Client: The target is the chromate resistance protein from an Acidobacteriota bacterium: MKKQYLNRSWVTRPRPGIDRVSSAWLIRRFIDPNAKFVFSDDPKRHPDAIPFDMFQAGGFGHRGEDCTFENLRKEFAIRDPKVATLAEIIHDADLADEKFGQGEGLGLDRVLIGWAQQGISDEELLRRGMELIDGLYHSSM

The starting nanobody, numbered sequentially along its chain, is: QVQLVESGGALVQPGGSLRLSCAASGFTFDDYDVRWYRQAPGKEREWVAGMIWGSDEKSYEDSVKGRFTISRDDARNTVYLQMNSLKPEDTAVYYCNVKTTRSYWGQGTQVTVSS

Predicted starting complex, target first:
Amino acid sequence: MKKQYLNRSWVTRPRPGIDRVSSAWLIRRFIDPNAKFVFSDDPKRHPDAIPFDMFQAGGFGHRGEDCTFENLRKEFAIRDPKVATLAEIIHDADLADEKFGQGEGLGLDRVLIGWAQQGISDEELLRRGMELIDGLYHSSM
Amino acid sequence: QVQLVESGGALVQPGGSLRLSCAASGFTFDDYDVRWYRQAPGKEREWVAGMIWGSDEKSYEDSVKGRFTISRDDARNTVYLQMNSLKPEDTAVYYCNVKTTRSYWGQGTQVTVSS
């Protein structure tokens, strides 16, 4: 792992959907096992945090056709084939362009929406959402 | 129904300028990220520019930095892409994208830069 990305705070926007939830899962599992996640609509309040999906210089986000999950996977050269399958699922849910023909991510994104509408905190939404992503990962897609 | 309608695409000479508009109906841009993408003939669609609701943060693909500016007018529920110093490689169909709880795309507007 690259040393500069270990034991860091990572910042993203409130009410995370599937791209941000899955990106956080990817970060903690493959990039920064001790990652702390912060939710803010103003990245300047967290100058030492690494932004993801926030349009911040020095952070990670959508690139080309890729969503943030895909960008992180490529930038950190994550070669796990189950992660490659997740990337297709997250892409289709986040961009809704049917590039990979994977439908299950849309349903999971709707669950995240429903929890946010129930008033579930961003931290709890992330915790629950990362469990969903972990389950998808283990399904041997 | 959510709809995004792009307009303003035209044929221009190299070095010219255009302003693209993306008008929304069925929702407001208020709490949502807005992105511009483009697709050139024979190429994959690529992200060009984006902005976050509630922030000064705007971001641009490297080849358009300093030439393109994304902005929004909340009263008109419209997002703009100001394109200056246009080059032939900017020729593409330009698409507006908003990600709410799901992604919505407009139909695209054709920009052609040719001498």

Consultant: All the structures and binding effects I describe are computed predictions, not laboratory measurements.

Client: The first round is Thr101→Trp, in the binder's CDR3. What happens?

Consultant: The modelled interaction gets weaker, so the starting design remains the reference, the best so far and the basis for the next edit. Neither version is placed reliably on the target, so contacts cannot explain the loss.

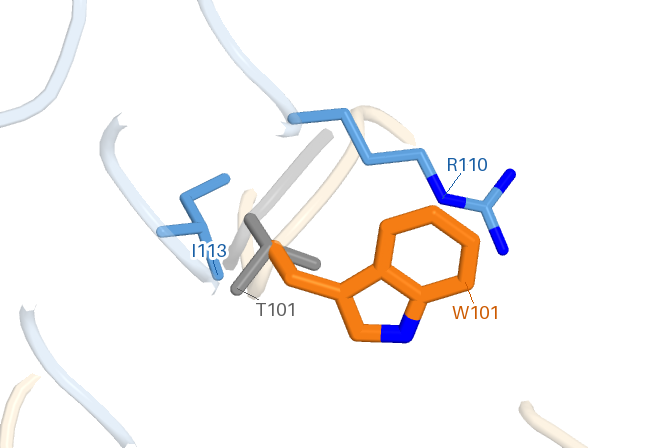
Thr101→Trp near target Arg110 and Ile113, with the old side chain in gray, the new one in orange and target residues in blue. Only one of the repeated predictions is pictured each time, with dashes for its possible hydrogen bonds; the discussion ignores those that don't recur across predictions.

Client: What about Arg35→Lys, in CDR1?

Consultant: Computed binding goes down, and arginine stays. Lysine keeps the positive charge without the broad guanidinium group, but the docking is too uncertain to show why that matters.

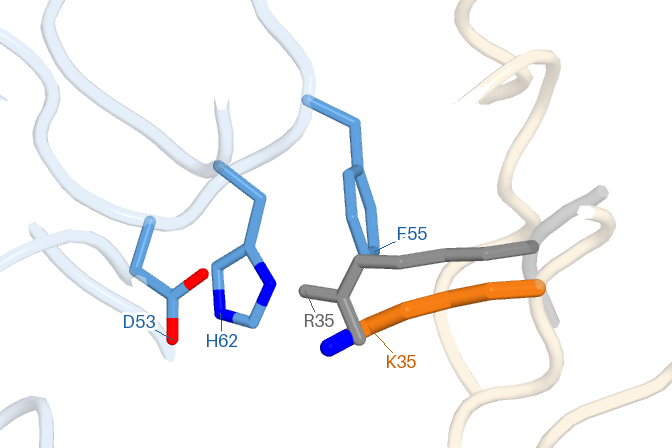
Arg35→Lys beside target Asp53, Phe55 and His62.

Client: And Ser103→Tyr, in CDR3?

Consultant: It is predicted to weaken binding and is dropped. A small polar side chain becomes a bulky aromatic one, with no dependable binding geometry for either.

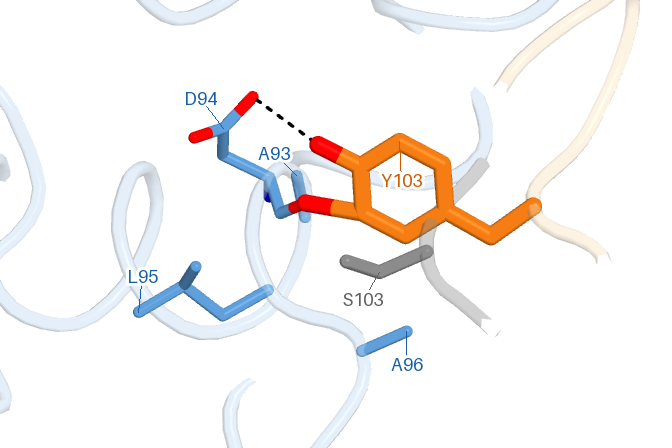
Ser103→Tyr with target Ala93, Asp94, Leu95 and Ala96.

Client: How does Glu57→Phe, in CDR2, fare?

Consultant: Computed binding is about the same, so the reference stands. The binder does now take a defined position, with its new ring against target Asp41, Asp42, Pro43 and Phe55. Plausible contacts alone do not guarantee a predicted gain.

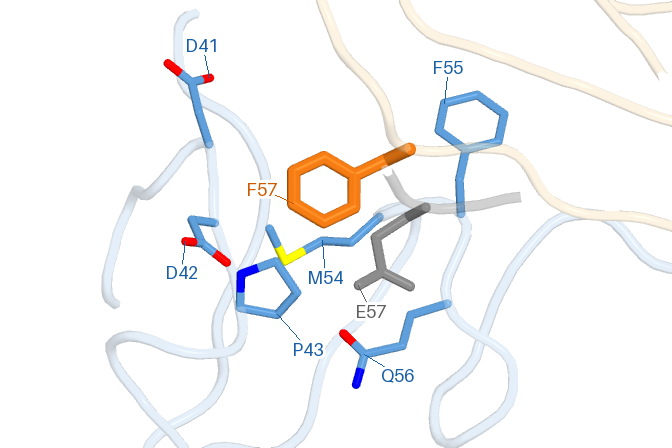
Glu57→Phe among target Asp41, Asp42, Pro43 and Phe55.

Client: What does Arg35→His do?

Consultant: It weakens the modelled interaction and is set aside. Histidine is shorter and mostly neutral, but there is no trustworthy complex in which to interpret that.

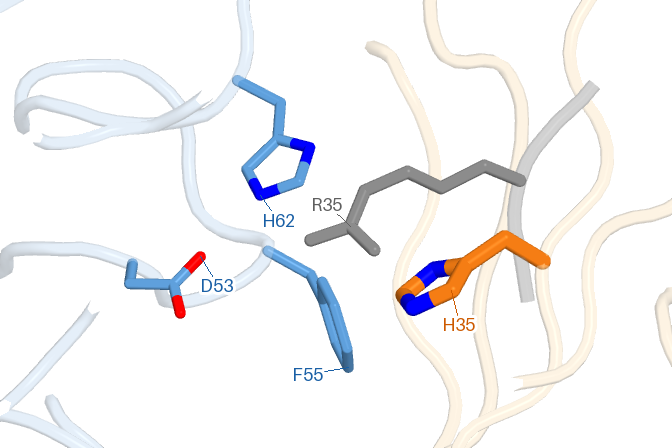
Arg35→His near target Asp53, Phe55 and His62.

Client: And Arg35→Gln?

Consultant: Predicted binding weakens, leaving the reference as it is. Glutamine offers hydrogen bonds without a charge, though what it would touch is unresolved.

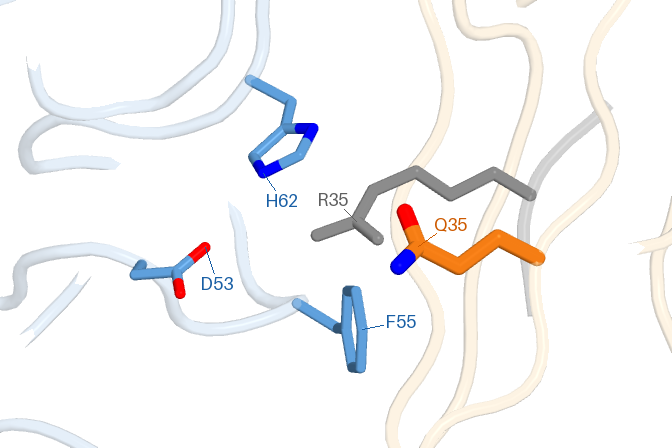
Arg35→Gln with target Asp53, Phe55 and His62.

Client: What about Arg35→Tyr?

Consultant: Computed binding goes down, again without a settled placement. Arginine stays, having outperformed charged, polar and aromatic replacements.

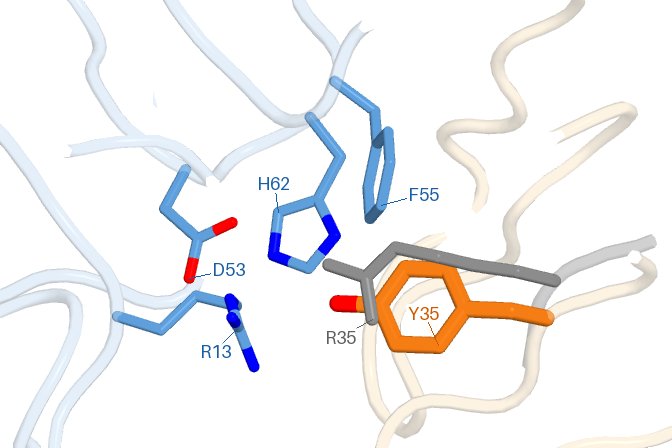
Arg35→Tyr beside target Arg13, Asp53, Phe55 and His62.

Client: The next round is Ser59→Gly, in CDR2. What is the result?

Consultant: The modelled interaction gets much stronger, and this becomes the reference. The previously uncertain binder now has a defined position, in which Gly59 only grazes target Phe55. So little contact suggests an indirect benefit: removing the side chain may make room for Phe55, or let the binder's backbone adopt a better-fitting shape.

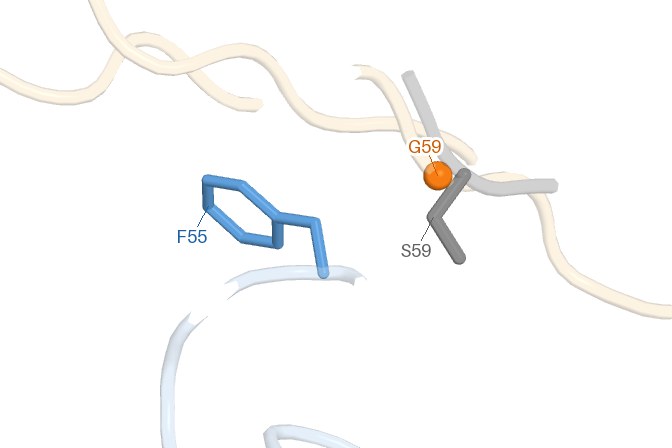
Ser59→Gly next to target Phe55.

Client: With Gly59 carried forward, what does Arg35→Gly do?

Consultant: Computed binding goes down sharply, so the edit is discarded. In the reference, binder Arg35 forms a salt bridge with target Asp53 and rests against His62, despite lying near the target's like-charged Arg13. Glycine has no side chain for those contacts, and the placement becomes unreliable. Arginine's combination of reach and a charged, hydrogen-bonding tip probably matters, which would also fit the earlier loss with lysine.

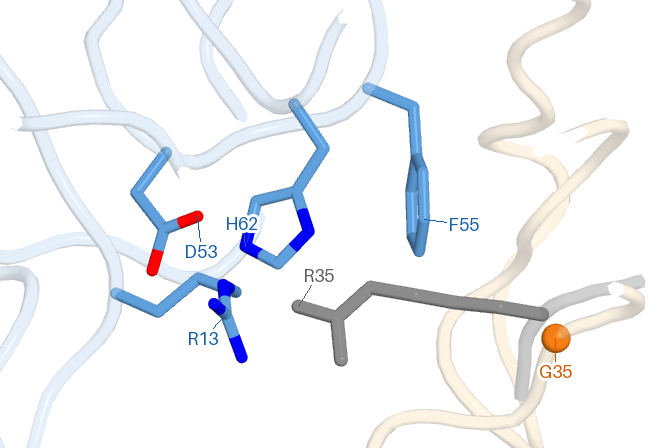
Arg35→Gly with target Arg13, Asp53, Phe55 and His62.

Client: And Gly50→Phe, in CDR2?

Consultant: This is predicted to weaken binding greatly, and glycine stays. Binder Gly50 just brushes target Phe55, while the phenylalanine version has no well-defined docking. There is probably no space for a ring here.

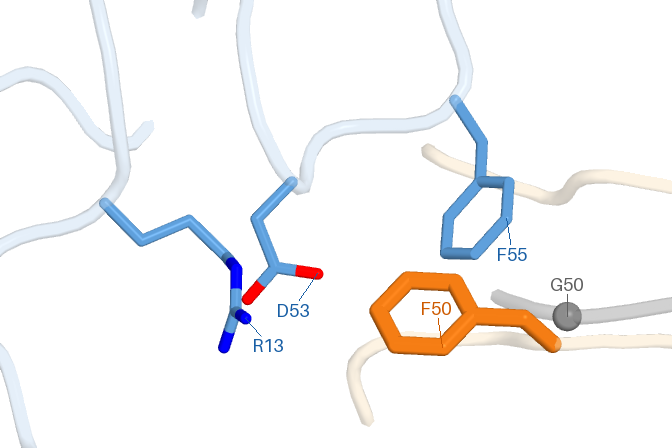
Gly50→Phe near target Arg13, Asp53 and Phe55.

Client: How about Asp31→Glu, in CDR1?

Consultant: The modelled interaction is essentially unchanged, and the reference keeps aspartate. Binder Asp31 forms a salt bridge with target Arg15, whereas the longer glutamate finds no lasting contact. That bridge appears to contribute little, as is common when water competes for the charges.

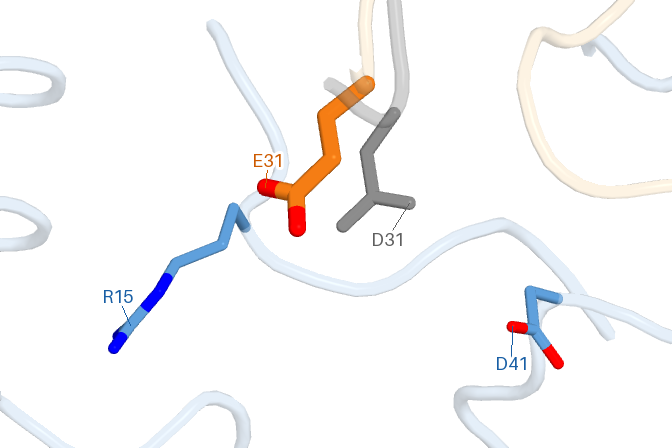
Asp31→Glu with target Arg15 and Asp41.

Client: What comes of Glu57→Leu?

Consultant: Computed binding goes up, and Leu57 joins Gly59 in the reference. The glutamate touches target Pro43, forms a salt bridge with Lys44 and hydrogen-bonds to Gln56, but also sits near the negative Asp42. Leucine trades these for packing against target Arg13, Pro43, Met54 and Phe55.

Nonpolar packing and relief from repulsion plausibly outweigh the lost polar contacts. Phenylalanine here brings no gain, but that edit is made without Gly59, so side-chain shape and background cannot be separated.

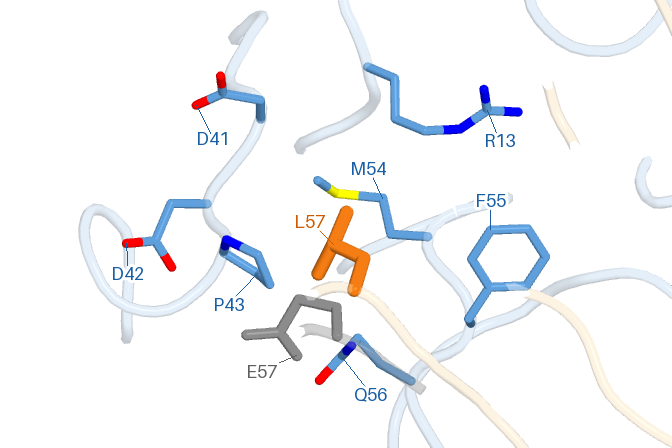
Glu57→Leu among target Arg13, Asp42, Pro43, Met54, Phe55 and Gln56.

Client: And Ile52→Gln, also in CDR2?

Consultant: It is predicted to strengthen binding and is carried forward. Isoleucine presses against target Arg13 and Phe55, while glutamine only skims them, and binder Leu57 gains contact with target Asp41. An unbranched polar side chain may be easier to accommodate beside Arg13 and may let the loop settle, though the contacts do not establish this.

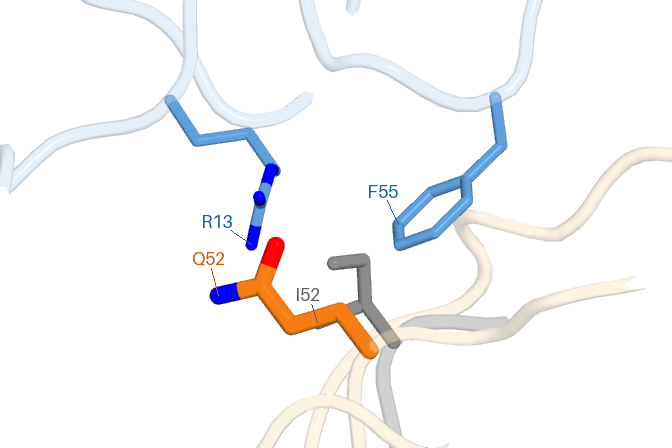
Ile52→Gln beside target Arg13 and Phe55.

Client: What happens with Gly59→Ser on this reference?

Consultant: The modelled interaction gets much weaker, so Gly59 stays. Serine makes fuller contact with target Phe55 than glycine does, which may amount to crowding. The predicted preference for glycine holds even with Leu57 and Gln52 present.

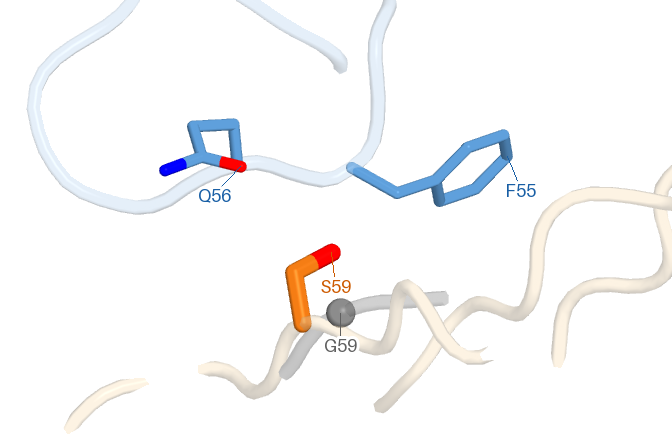
Gly59→Ser near target Phe55 and Gln56.

Client: How does Asp33→Ser, in CDR1, turn out?

Consultant: Computed binding holds roughly level, and the edit is not adopted. Binder Asp33 pairs with the positive target Arg13 but lies close to the negative target Asp53. Serine only lightly touches Arg13 and Phe55, and binder Leu57 loses its contact with target Asp41. Removing an attraction and a repulsion together may roughly cancel out.

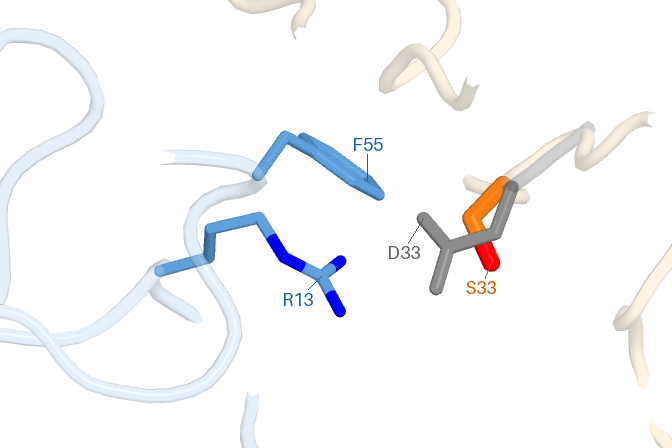
Asp33→Ser with target Arg13 and Phe55.

Client: What about Ser103→Asn, in CDR3?

Consultant: Binding is predicted to weaken, so serine remains. Binder Ser103 hydrogen-bonds to the backbone of target Asp94 and Leu95 and nestles against Leu95. Asparagine keeps the Asp94 bond and touches Leu95 and Ala96, but loses the bond to Leu95. Serine's short reach seems better matched to this stretch of backbone.

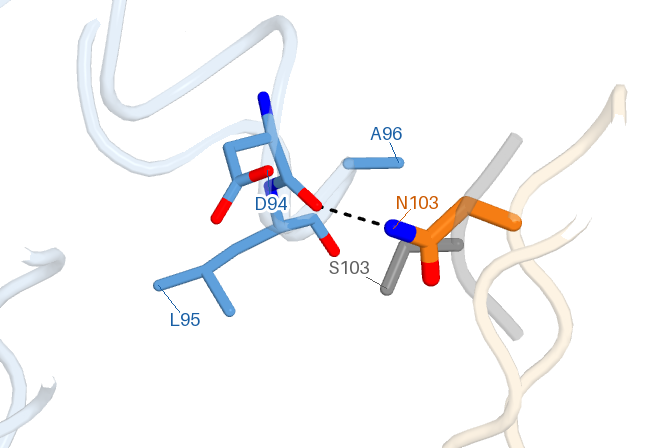
Ser103→Asn beside target Asp94, Leu95 and Ala96.

Client: And Ser103→Tyr, now on the current reference?

Consultant: Computed binding falls steeply, and the reference is unchanged. Tyrosine lies against target Ala93, Asp94 and Ala96 and bonds to the Asp94 backbone, but the Leu95 contacts disappear. Elsewhere, binder Lys99 gains a salt bridge with target Asp94, while binder Leu57 and Thr101 lose touch with target Asp41 and Ile113, respectively. The ring may shift the whole binder, at a cost the new bridge cannot repay.

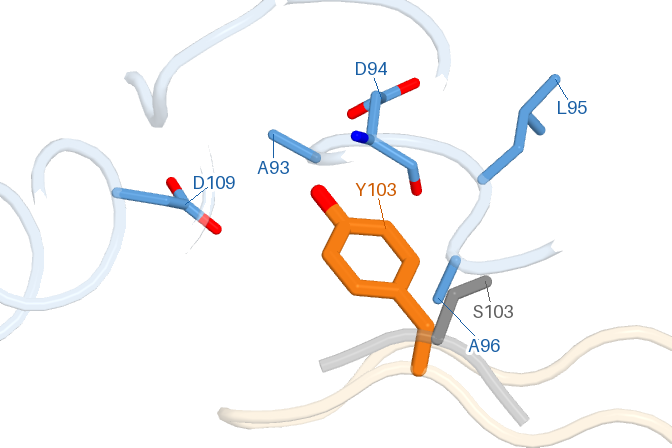
Ser103→Tyr with target Ala93, Asp94, Leu95, Ala96 and Asp109.

Client: What does Ser103→Phe do?

Consultant: It makes the modelled interaction far weaker and is not kept. The ring contacts target Ala93, Asp94, Ala96 and Leu106, but cannot replace serine's hydrogen bonds. Since tyrosine fares badly too despite its hydroxyl, small size probably matters along with hydrogen bonding.

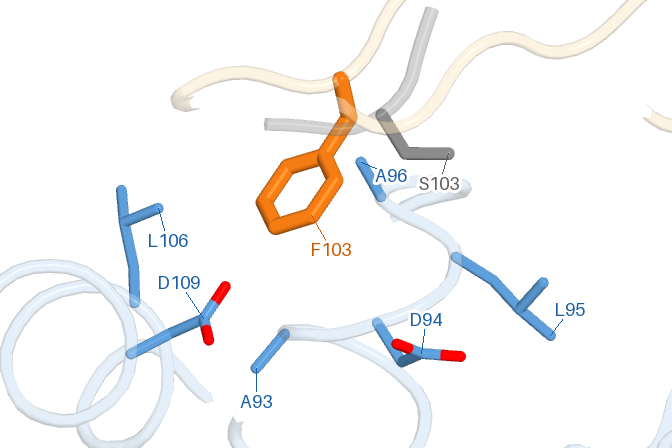
Ser103→Phe among target Ala93, Asp94, Leu95, Ala96 and Leu106.

Client: Which design is best overall?

Consultant: The one carrying Ile52→Gln + Glu57→Leu + Ser59→Gly, with far stronger predicted binding than the start and a confidently modelled interface. Its sequence is: QVQLVESGGALVQPGGSLRLSCAASGFTFDDYDVRWYRQAPGKEREWVAGMQWGSDLKGYEDSVKGRFTISRDDARNTVYLQMNSLKPEDTAVYYCNVKTTRSYWGQGTQVTVSS

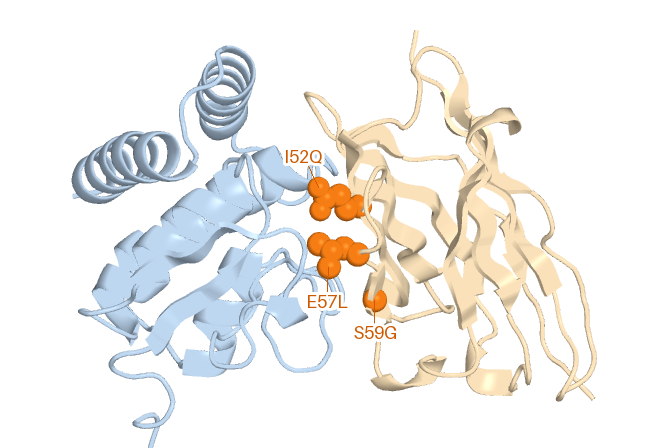
The whole final complex, with the target in pale blue, the binder in pale orange and the changed side chains of Ile52→Gln + Glu57→Leu + Ser59→Gly as orange spheres.

Client: So what does this target want from a binder?

Consultant: Around target Phe55, the predictions favor leaving room in CDR2: glycine at binder positions 59 and 50, and glutamine over isoleucine at 52. At 57 they favor leucine over glutamate, for packing against target Pro43 and Phe55. They also favor arginine at binder position 35, reaching target Asp53 and His62, and a small hydrogen-bonding serine at 103, against the backbone of target Asp94 and Leu95. Binder Asp31 and Asp33 appear more forgiving.

Other contacts complete the modelled interface. In CDR3, Lys99 forms a salt bridge with target Asp109, and Thr101 meets target Ile113. In the framework, Tyr37 hydrogen-bonds to target His62, Arg45 and Trp47 pair backbone to backbone with target Glu65 and Gly64, and Trp105 bonds to the backbone of target Leu95. Of these binder positions, only 101 is edited, so the importance of the others is untested.

The predictions argue against replacing binder Arg35, restoring serine at 59, enlarging Ser103, or adding a bulky ring at 50 or, on the less certain evidence of the starting design, at 101. They favor well-placed polar contacts and room to fit over added bulk.